Client: The target is a DUF3828 domain-containing protein from Pleomorphomonas, and the sequence may be just one domain of it. The binder is a 65-residue minibinder.
Target sequence: MLKYLLVTVSLALANPAAAADAVTPVRAIMDVASALWSSADGEAGDYFDETHIGNFSKDLRALYAEATKHPAFDTEDGTGSPFDYDPIILGQDGCPLEELTIEPAGKDGSATDVVARFKRFACMEGSSEEERNALSEVHFLVVSESGRPVIADVVSGDDDDRYSLVETLKAIIAN
Starting design: MKKEKEKRKLYRKLRKARREAWRKAAEKLGLNPKEANWEQVAEAFKEEYMEKRDEIYEEYEEALK

Here is the predicted structure of the unmutated complex.
Amino acid sequence: MLKYLLVTVSLALANPAAAADAVTPVRAIMDVASALWSSADGEAGDYFDETHIGNFSKDLRALYAEATKHPAFDTEDGTGSPFDYDPIILGQDGCPLEELTIEPAGKDGSATDVVARFKRFACMEGSSEEERNALSEVHFLVVSESGRPVIADVVSGDDDDRYSLVETLKAIIAN
Amino acid sequence: MKKEKEKRKLYRKLRKARREAWRKAAEKLGLNPKEANWEQVAEAFKEEYMEKRDEIYEEYEEALK
């Protein structure tokens, strides 16, 4: 029994934590989003600051670093956030996020697709019930880097109106 | 191209309007805007923001015609 248990335990431990942890970096980023939309500051740069940048893949971090040479607003030294909108939630209008859920939604190649769903406009009492109750949906492509789950891309929209953070950063750099 | 450029203008106007509405709401309540939270400012913020928000969307829709 103990011999067979040791062999079974070794095989069972091959990669269980990495598969279970795909939500971890997404929850960290969505906590930043929740704070941004519940506070006065509303600064998109917080997703990529020293505290949170480790939630992204090395390639995405490198793209962001280069993109800061193309700031969306004038800066004293010519570097700054490349975004004039929230690049995770997408937009500059909304309420504090409500009814946030974060769930694995299967595989996309070697990546795990992790979906965040939330209401953005629940506080807009002058708008339609349809708008107040609408669910936004953001997909995070999570990969493993040296056994640690990280976000390799953020994807939203459908075939006709698709957004990719990686593609957006590349486009910013190319201009 | 026109739609993407107009979307960028929309976002910039909404950003300004939201930040100004938050600042005004907090100041009306005697709060520091950087220290205020949503539960404190929600009603005053909506009073400052909603009309400006509607105007900005109307301008955006008109620009796309």
How does the starting design sit?

Consultant: It lays two helices across a groove made mostly of loops. Nothing here has been tested at the bench: the structures and the outcomes alike come from a structure prediction model.

On the binder's first helix, Y11 rests on the target's Y85, G91 and Q92, while R12 pairs its charge with D84. Further along, R18 covers W37 and its side chain hydrogen-bonds to that residue's backbone, and W22 lies on S39 and A40. On the second helix, W38 covers P96 and C123, K46 forms a salt bridge with E125, and M50 touches M124. Y49 and Y57 both hydrogen-bond to D93, and R53 pairs with D93 and E131. One oddity is E43, an acid sitting close to the target's own acid, E125.

Client: The first round makes two edits on helix 2, W38E and K46R. What happens?

Consultant: It falls far behind in the prediction, so the starting design remains the reference. W38 had covered P96 and C123, and K46 had touched C123 and paired with E125. With both edits in, the model finds no pose it trusts, so no new contacts can be read. Arginine keeps the positive charge at 46, so the likelier culprit is glutamate, which swaps a broad aromatic surface for a charge. The round doesn't separate the two.

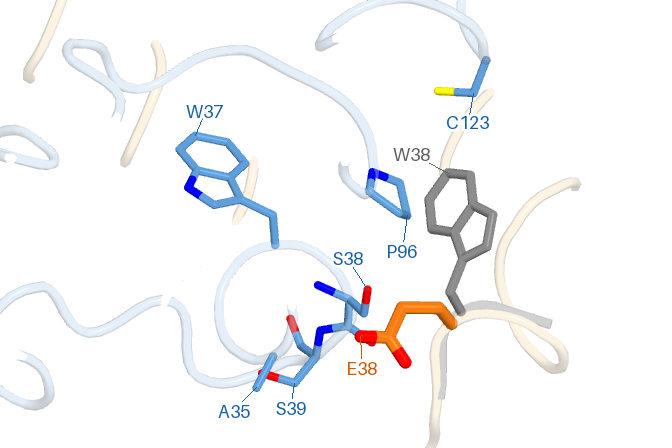
W38E, with the old side chain in gray, the new one in orange and target residues including W37, P96 and C123 in blue; the variant is laid onto the earlier design's pose. Dashes in these pictures mark polar contacts in a single prediction; the text follows the consensus of the predictions, so the two can differ.

Client: Next come R18F on helix 1 and M50L on helix 2.

Consultant: This pair is a better predicted binder than the reference and replaces it, so F18 and L50 are carried forward. R18 gives up its hydrogen bond to the backbone of W37, but F18 still covers W37 and adds C95 and P96. L50 keeps M124 and gains E125. A greasy ring probably suits the W37 and P96 surface better than a charged chain does.

The whole pose also shifts. K7 now makes a hydrogen bond from its backbone to Q92, and R8 and Y11 both reach F73. In exchange, Y11 leaves G91, and R12 loses its hydrogen bond to the backbone of A72. With so much moving at once, neither edit can claim the gain.

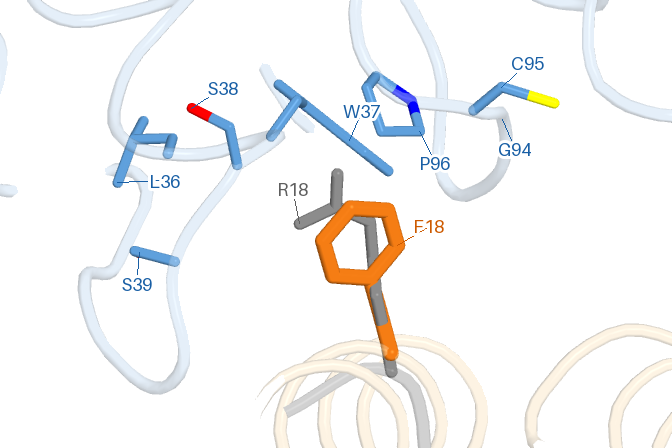
R18F beside W37, C95 and P96, with the old binder laid onto the new pose.

Client: Now F18L, which trades the new ring for a branched aliphatic chain, together with E43Y, which removes that awkward acid.

Consultant: The round is expected to reduce affinity by a large margin, and the reference stands. F18 had been lying on W37, C95 and P96, and E43 had been near E125 with the same charge. The model offers no reliable pose for the pair. Leucine is still greasy, so the loss may reflect the missing aromatic ring, though E43Y could share the blame. Taking away a like charge is not enough to rescue the round.

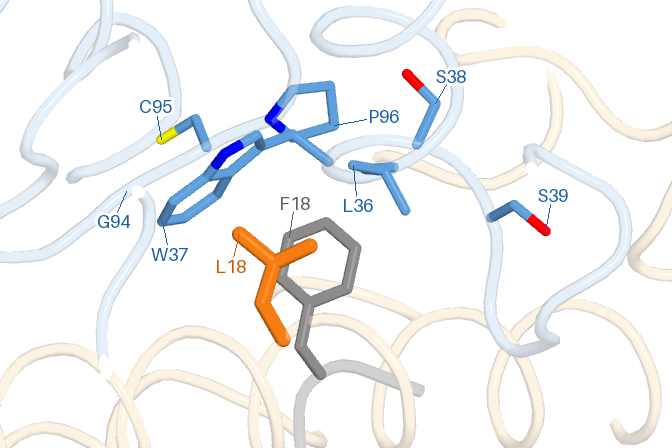
F18L near W37, C95 and P96.

Client: What about R8W on helix 1, with K46R again?

Consultant: Far behind the reference, which is kept. R8 had lain along A72, F73 and D84, while K46 touched C123 and E125 and held its salt bridge. The predicted pose is not dependable once both change. Tryptophan could in principle sit on F73, but it has no positive charge to offer D84, which may be part of the cost. K46R has now been in two failing pairs, never alone.

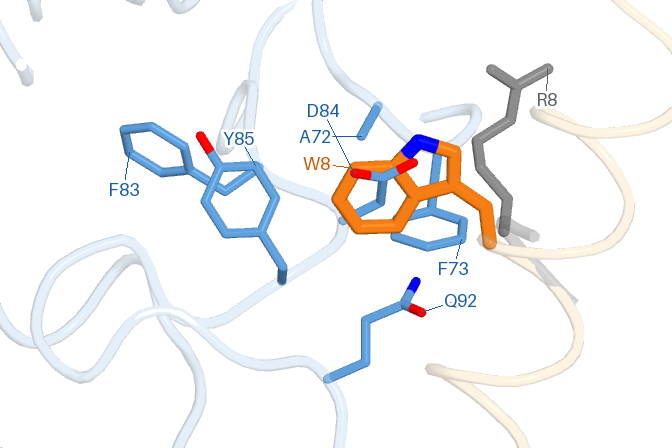
R8W near A72, F73 and D84, with the variant laid onto the earlier design's pose.

Client: Then Y11E on helix 1 and L50N on helix 2?

Consultant: A much poorer predicted binder, so both edits are dropped. Y11 had been in contact with F73, D84, Y85 and Q92, and L50 with M124 and E125. Neither replacement has a contact to report, because the pose is unreliable. Glutamate probably fits badly at 11, since it brings a negative charge towards D84. L50N also trades a greasy side chain for a polar one, so the blame may be shared.

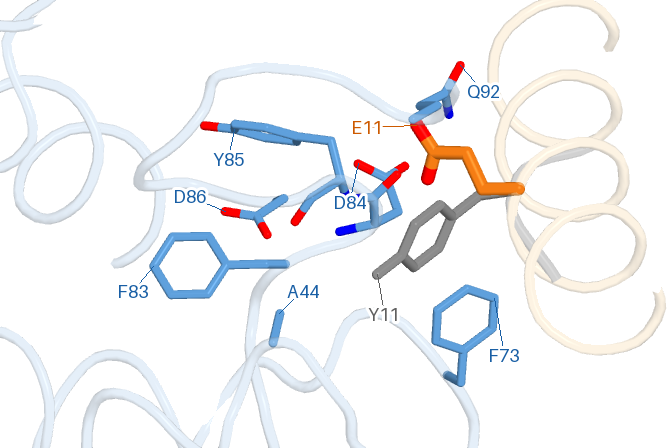
Y11E near F73, D84, Y85 and Q92, with the variant laid onto the earlier design's pose.

Client: Two helix 2 edits follow: E43D, which keeps the charge on a shorter chain, and Y49H.

Consultant: They are expected to reduce affinity sharply, and the reference is unchanged. This time the contacts can be read. In the reference, the side chain of Y49 hydrogen-bonds to the backbone of G94. H49 only grazes G94, and that bond is gone. D43 has no lasting contact with the target, and L50 loses its touch on E125. The missing hydrogen bond is a plausible reason, though the two edits arrive together.

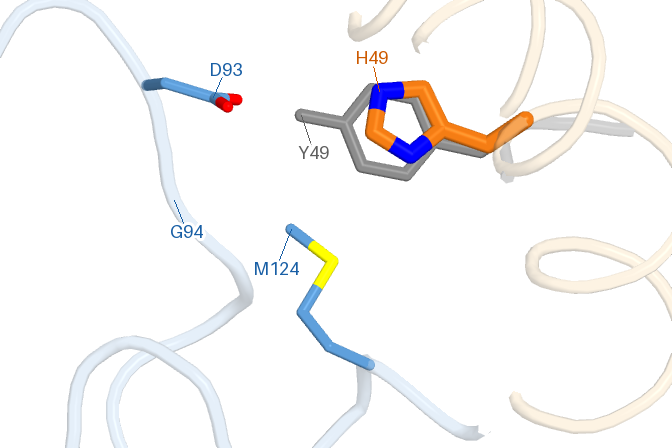
Y49H near D93, G94 and M124.

Client: Next, L10I and Y11Q, neighbours on helix 1.

Consultant: Far behind again, and the reference holds. L10 had made only slight contact with Q92, whereas Y11 had its four-residue patch of F73, D84, Y85 and Q92. No pose earns confidence here. L10I is a mild change at a spot with little contact, so Y11Q looks the more likely cause: glutamine is polar but has no ring to set against F73 and Y85.

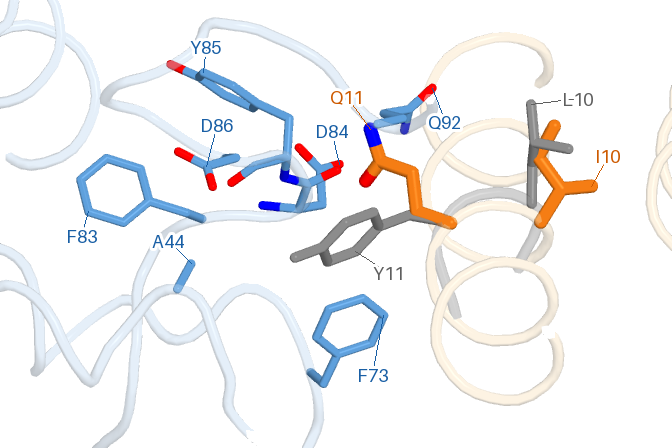
Y11Q and L10I near F73, D84, Y85 and Q92, with the variant laid onto the earlier design's pose.

Client: And W22T on helix 1 with F45W on helix 2?

Consultant: The pair comes out well behind in the prediction and is not kept. W22 had covered S38, S39 and A40, and F45 had just brushed P96. The model cannot place the variant with confidence. Threonine is far smaller than tryptophan and probably leaves much of that loop uncovered, but the larger ring at 45 may also do harm.

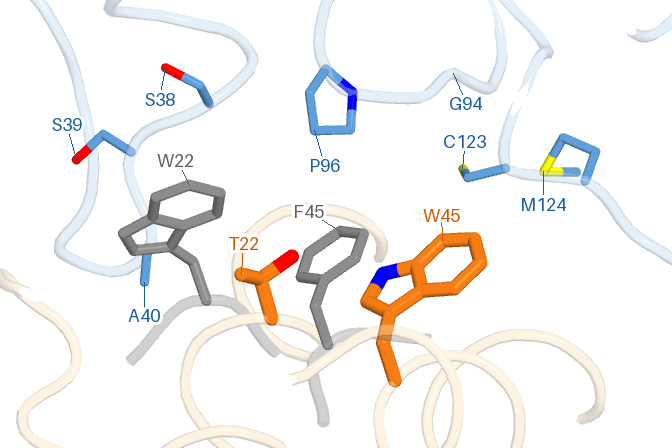
W22T and F45W near S38, S39, A40 and P96.

Client: Y11L and K46G go in together next.

Consultant: This is a far poorer predicted binder, and the reference survives. Y11 loses its ring, and K46 loses its whole side chain, including the charge that paired with E125. Again no pose can be trusted. Either loss could plausibly hurt, and the round cannot say which matters more. It does add leucine to the list of residues that have failed at 11 in company.

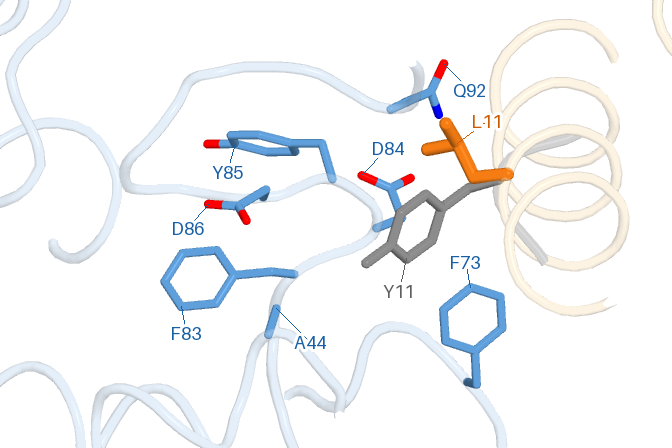
Y11L near F73, D84, Y85 and Q92, with the variant laid onto the earlier design's pose.

Client: Suppose the ring moves over by one place, with L10Y and Y11V?

Consultant: That lands far behind, so L10 and Y11 stay. L10 had only a faint contact with Q92, while Y11 sat against F73, D84, Y85 and Q92. The variant has no dependable pose. A tyrosine next door apparently doesn't stand in for one at 11, and valine is too small to cover the same patch. This too is an inference from a paired change.

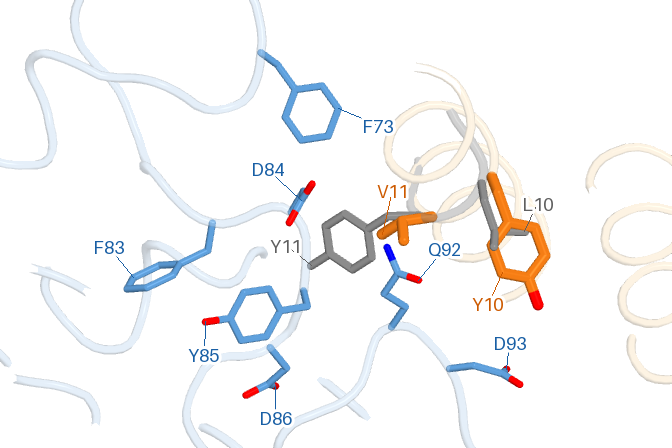
Y11V and L10Y near F73, D84, Y85 and Q92, with the variant laid onto the earlier design's pose.

Client: L14R on helix 1 and L50V on helix 2 are next.

Consultant: Expected to reduce affinity by a wide margin; neither edit is adopted. L14 had rested on Q92 and D93, and L50 on M124 and E125. On charge alone, an arginine near D93 might look attractive, yet the model finds no convincing pose. The contacts don't explain why, and the trimmed side chain at 50 may contribute.

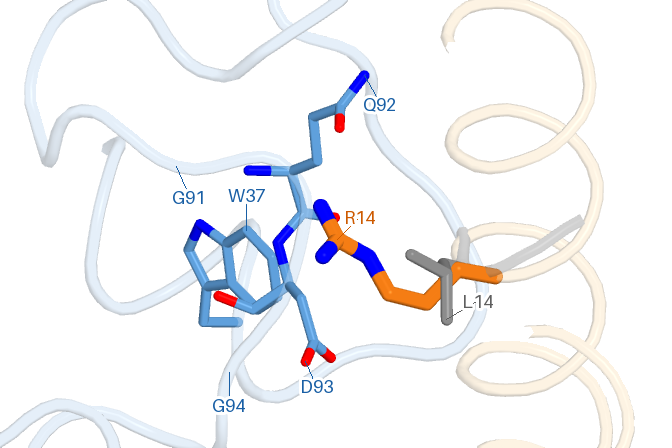
L14R near Q92 and D93, with the variant laid onto the earlier design's pose.

Client: Now two edits towards polar or charged chains: L10Q on helix 1 and Y57R on helix 2.

Consultant: The pair comes out ahead in the prediction and becomes the reference, with Q10 and R57 carried forward. L10 had hardly met Q92, and Q10 hydrogen-bonds to it. Y57 had a hydrogen bond to D93, and R57 has a salt bridge there instead. K7 also settles against Q92. Matching polar with polar and positive with negative is the likely reason, though the share of each edit is unknown.

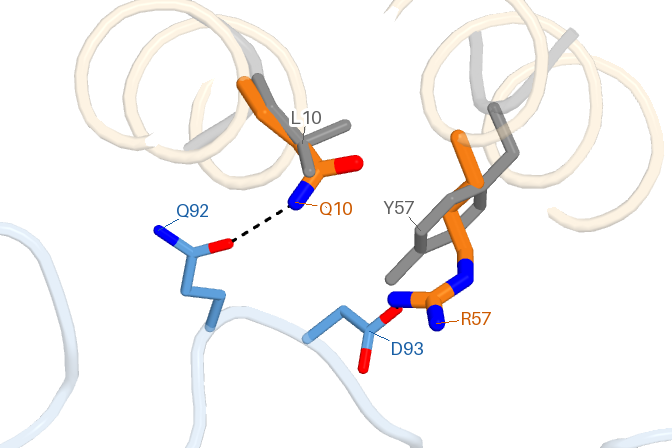
Y57R and L10Q near Q92 and D93.

Client: Next is R19K on helix 1, with E35D in the loop between the helices.

Consultant: It is a better predicted binder, and K19 and D35 join the reference. The contacts don't explain the gain. K19 does just what R19 did, touching A40 and D41 and hydrogen-bonding to the backbone of G42. Residue 35 has no steady contact with the target before or after. What the round does show is that lysine can do arginine's job at 19.

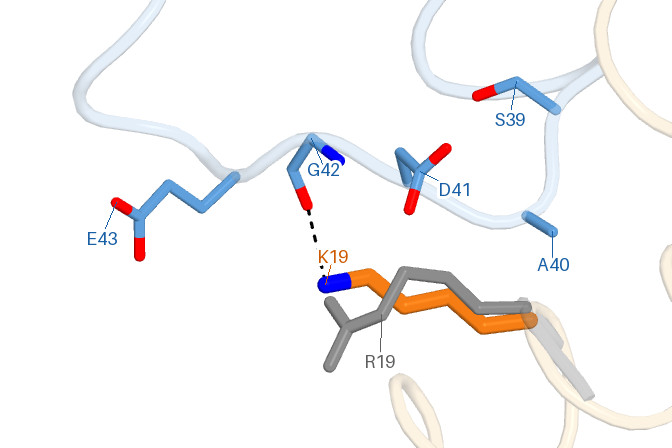
R19K near A40, D41 and G42.

Client: K7G on helix 1 and Y49W on helix 2?

Consultant: Behind the reference, plainly though not drastically, so K7 and Y49 remain. K7 had offered Q92 both a backbone hydrogen bond and side-chain contact, and G7 scarcely meets it. Q10 loses its hydrogen bond to Q92, and L14 lets go of the same residue. W49 keeps the hydrogen bond to the backbone of G94 but no longer lies against it. The weakened hold on Q92 is the most visible loss, and glycine, with no side chain, probably contributes.

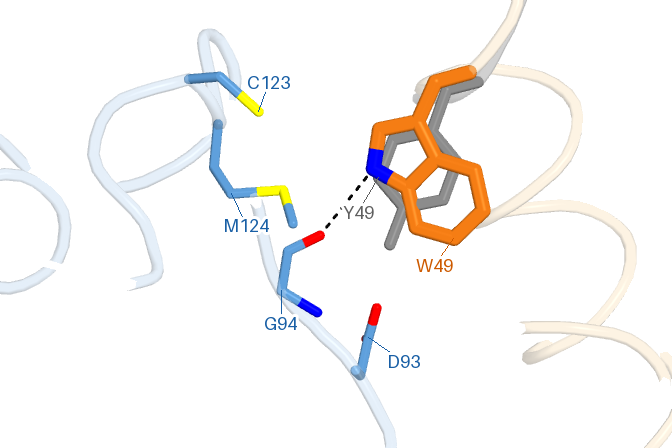
Y49W near D93, G94, C123 and M124.

Client: Y11W keeps an aromatic ring at 11. It comes with K46V.

Consultant: The prediction puts it far behind, and the reference stays. Y11 had its usual contacts with F73, D84, Y85 and Q92, and K46 its salt bridge with E125. No trustworthy pose emerges. Valine cannot pair with E125, which may be enough to hurt. Tryptophan's own effect stays hidden, so this round doesn't show that any aromatic ring will do at 11.

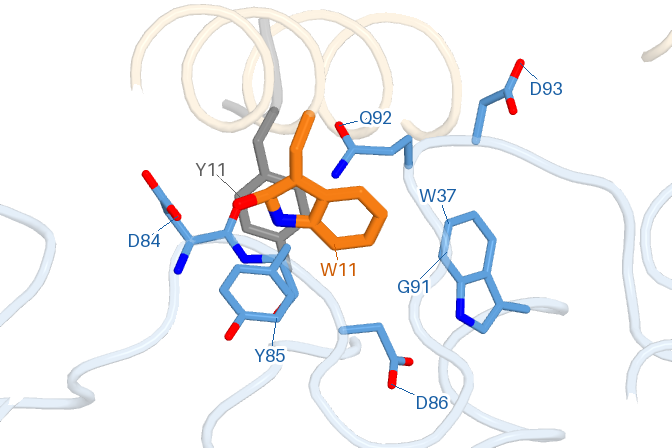
Y11W near D84, Y85 and Q92.

Client: And F18L once more, now with K19Y?

Consultant: A far poorer predicted binder, so F18 and K19 are kept. F18 had covered W37, C95 and P96, while K19 had touched A40 and D41 and bonded to the backbone of G42. The model gives no pose worth reading. Tyrosine lacks the positive charge that suits D41, and leucine lacks the ring, so either may be to blame. F18L has now failed with two different partners.

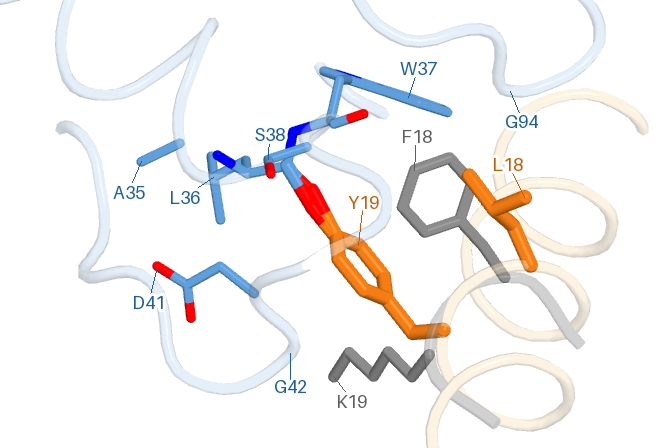
K19Y and F18L near W37, D41 and G42.

Client: Which design stands at the end, and how does it compare with the start?

Consultant: The best is the one from the R19K and E35D round. It differs from the start by L10Q, R18F, R19K, E35D, M50L and Y57R, and is predicted to be a far better binder.
Final design: MKKEKEKRKQYRKLRKAFKEAWRKAAEKLGLNPKDANWEQVAEAFKEEYLEKRDEIREEYEEALK

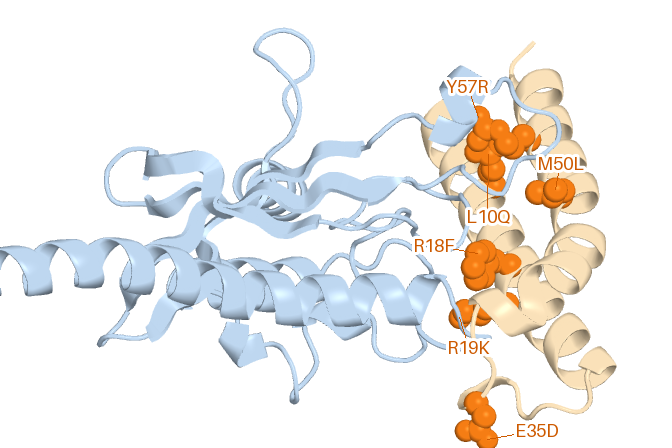
The whole final complex, with the target in pale blue, the binder in pale orange and the side chains that differ from the start as orange spheres.

Client: So what does this target want from a binder?

Consultant: The predictions favor aromatic rings at a few anchor points. Y11 belongs against F73, D84, Y85 and Q92: glutamate, glutamine, leucine, valine and tryptophan all fail there, though always alongside another edit. F18 suits W37, C95 and P96 better than leucine appears to. W22 over S38 to A40 and W38 over P96 and C123 also look worth keeping, on the evidence of one paired round each.

Around the rings, the target's acids call for positive charge: K46 for E125, R53 and R57 for D93, and lysine or arginine at 19 beside D41. At 46, even arginine is unproven, having failed twice in company. Q92 favors polar partners, with Q10 and the backbone of K7 both bonding to it. Y49 should keep its hydrogen bond to the backbone of G94, and a greasy leucine fits at 50, near M124.

What to avoid is acid at 11 or 38, glycine at 7, and small or uncharged replacements at 46. E43 remains an open question: it sits near E125 with the same charge, but neither paired round that changes it helps. Since nearly every lesson comes from edits made in pairs, single changes at 11, 18 and 46 would teach the most next.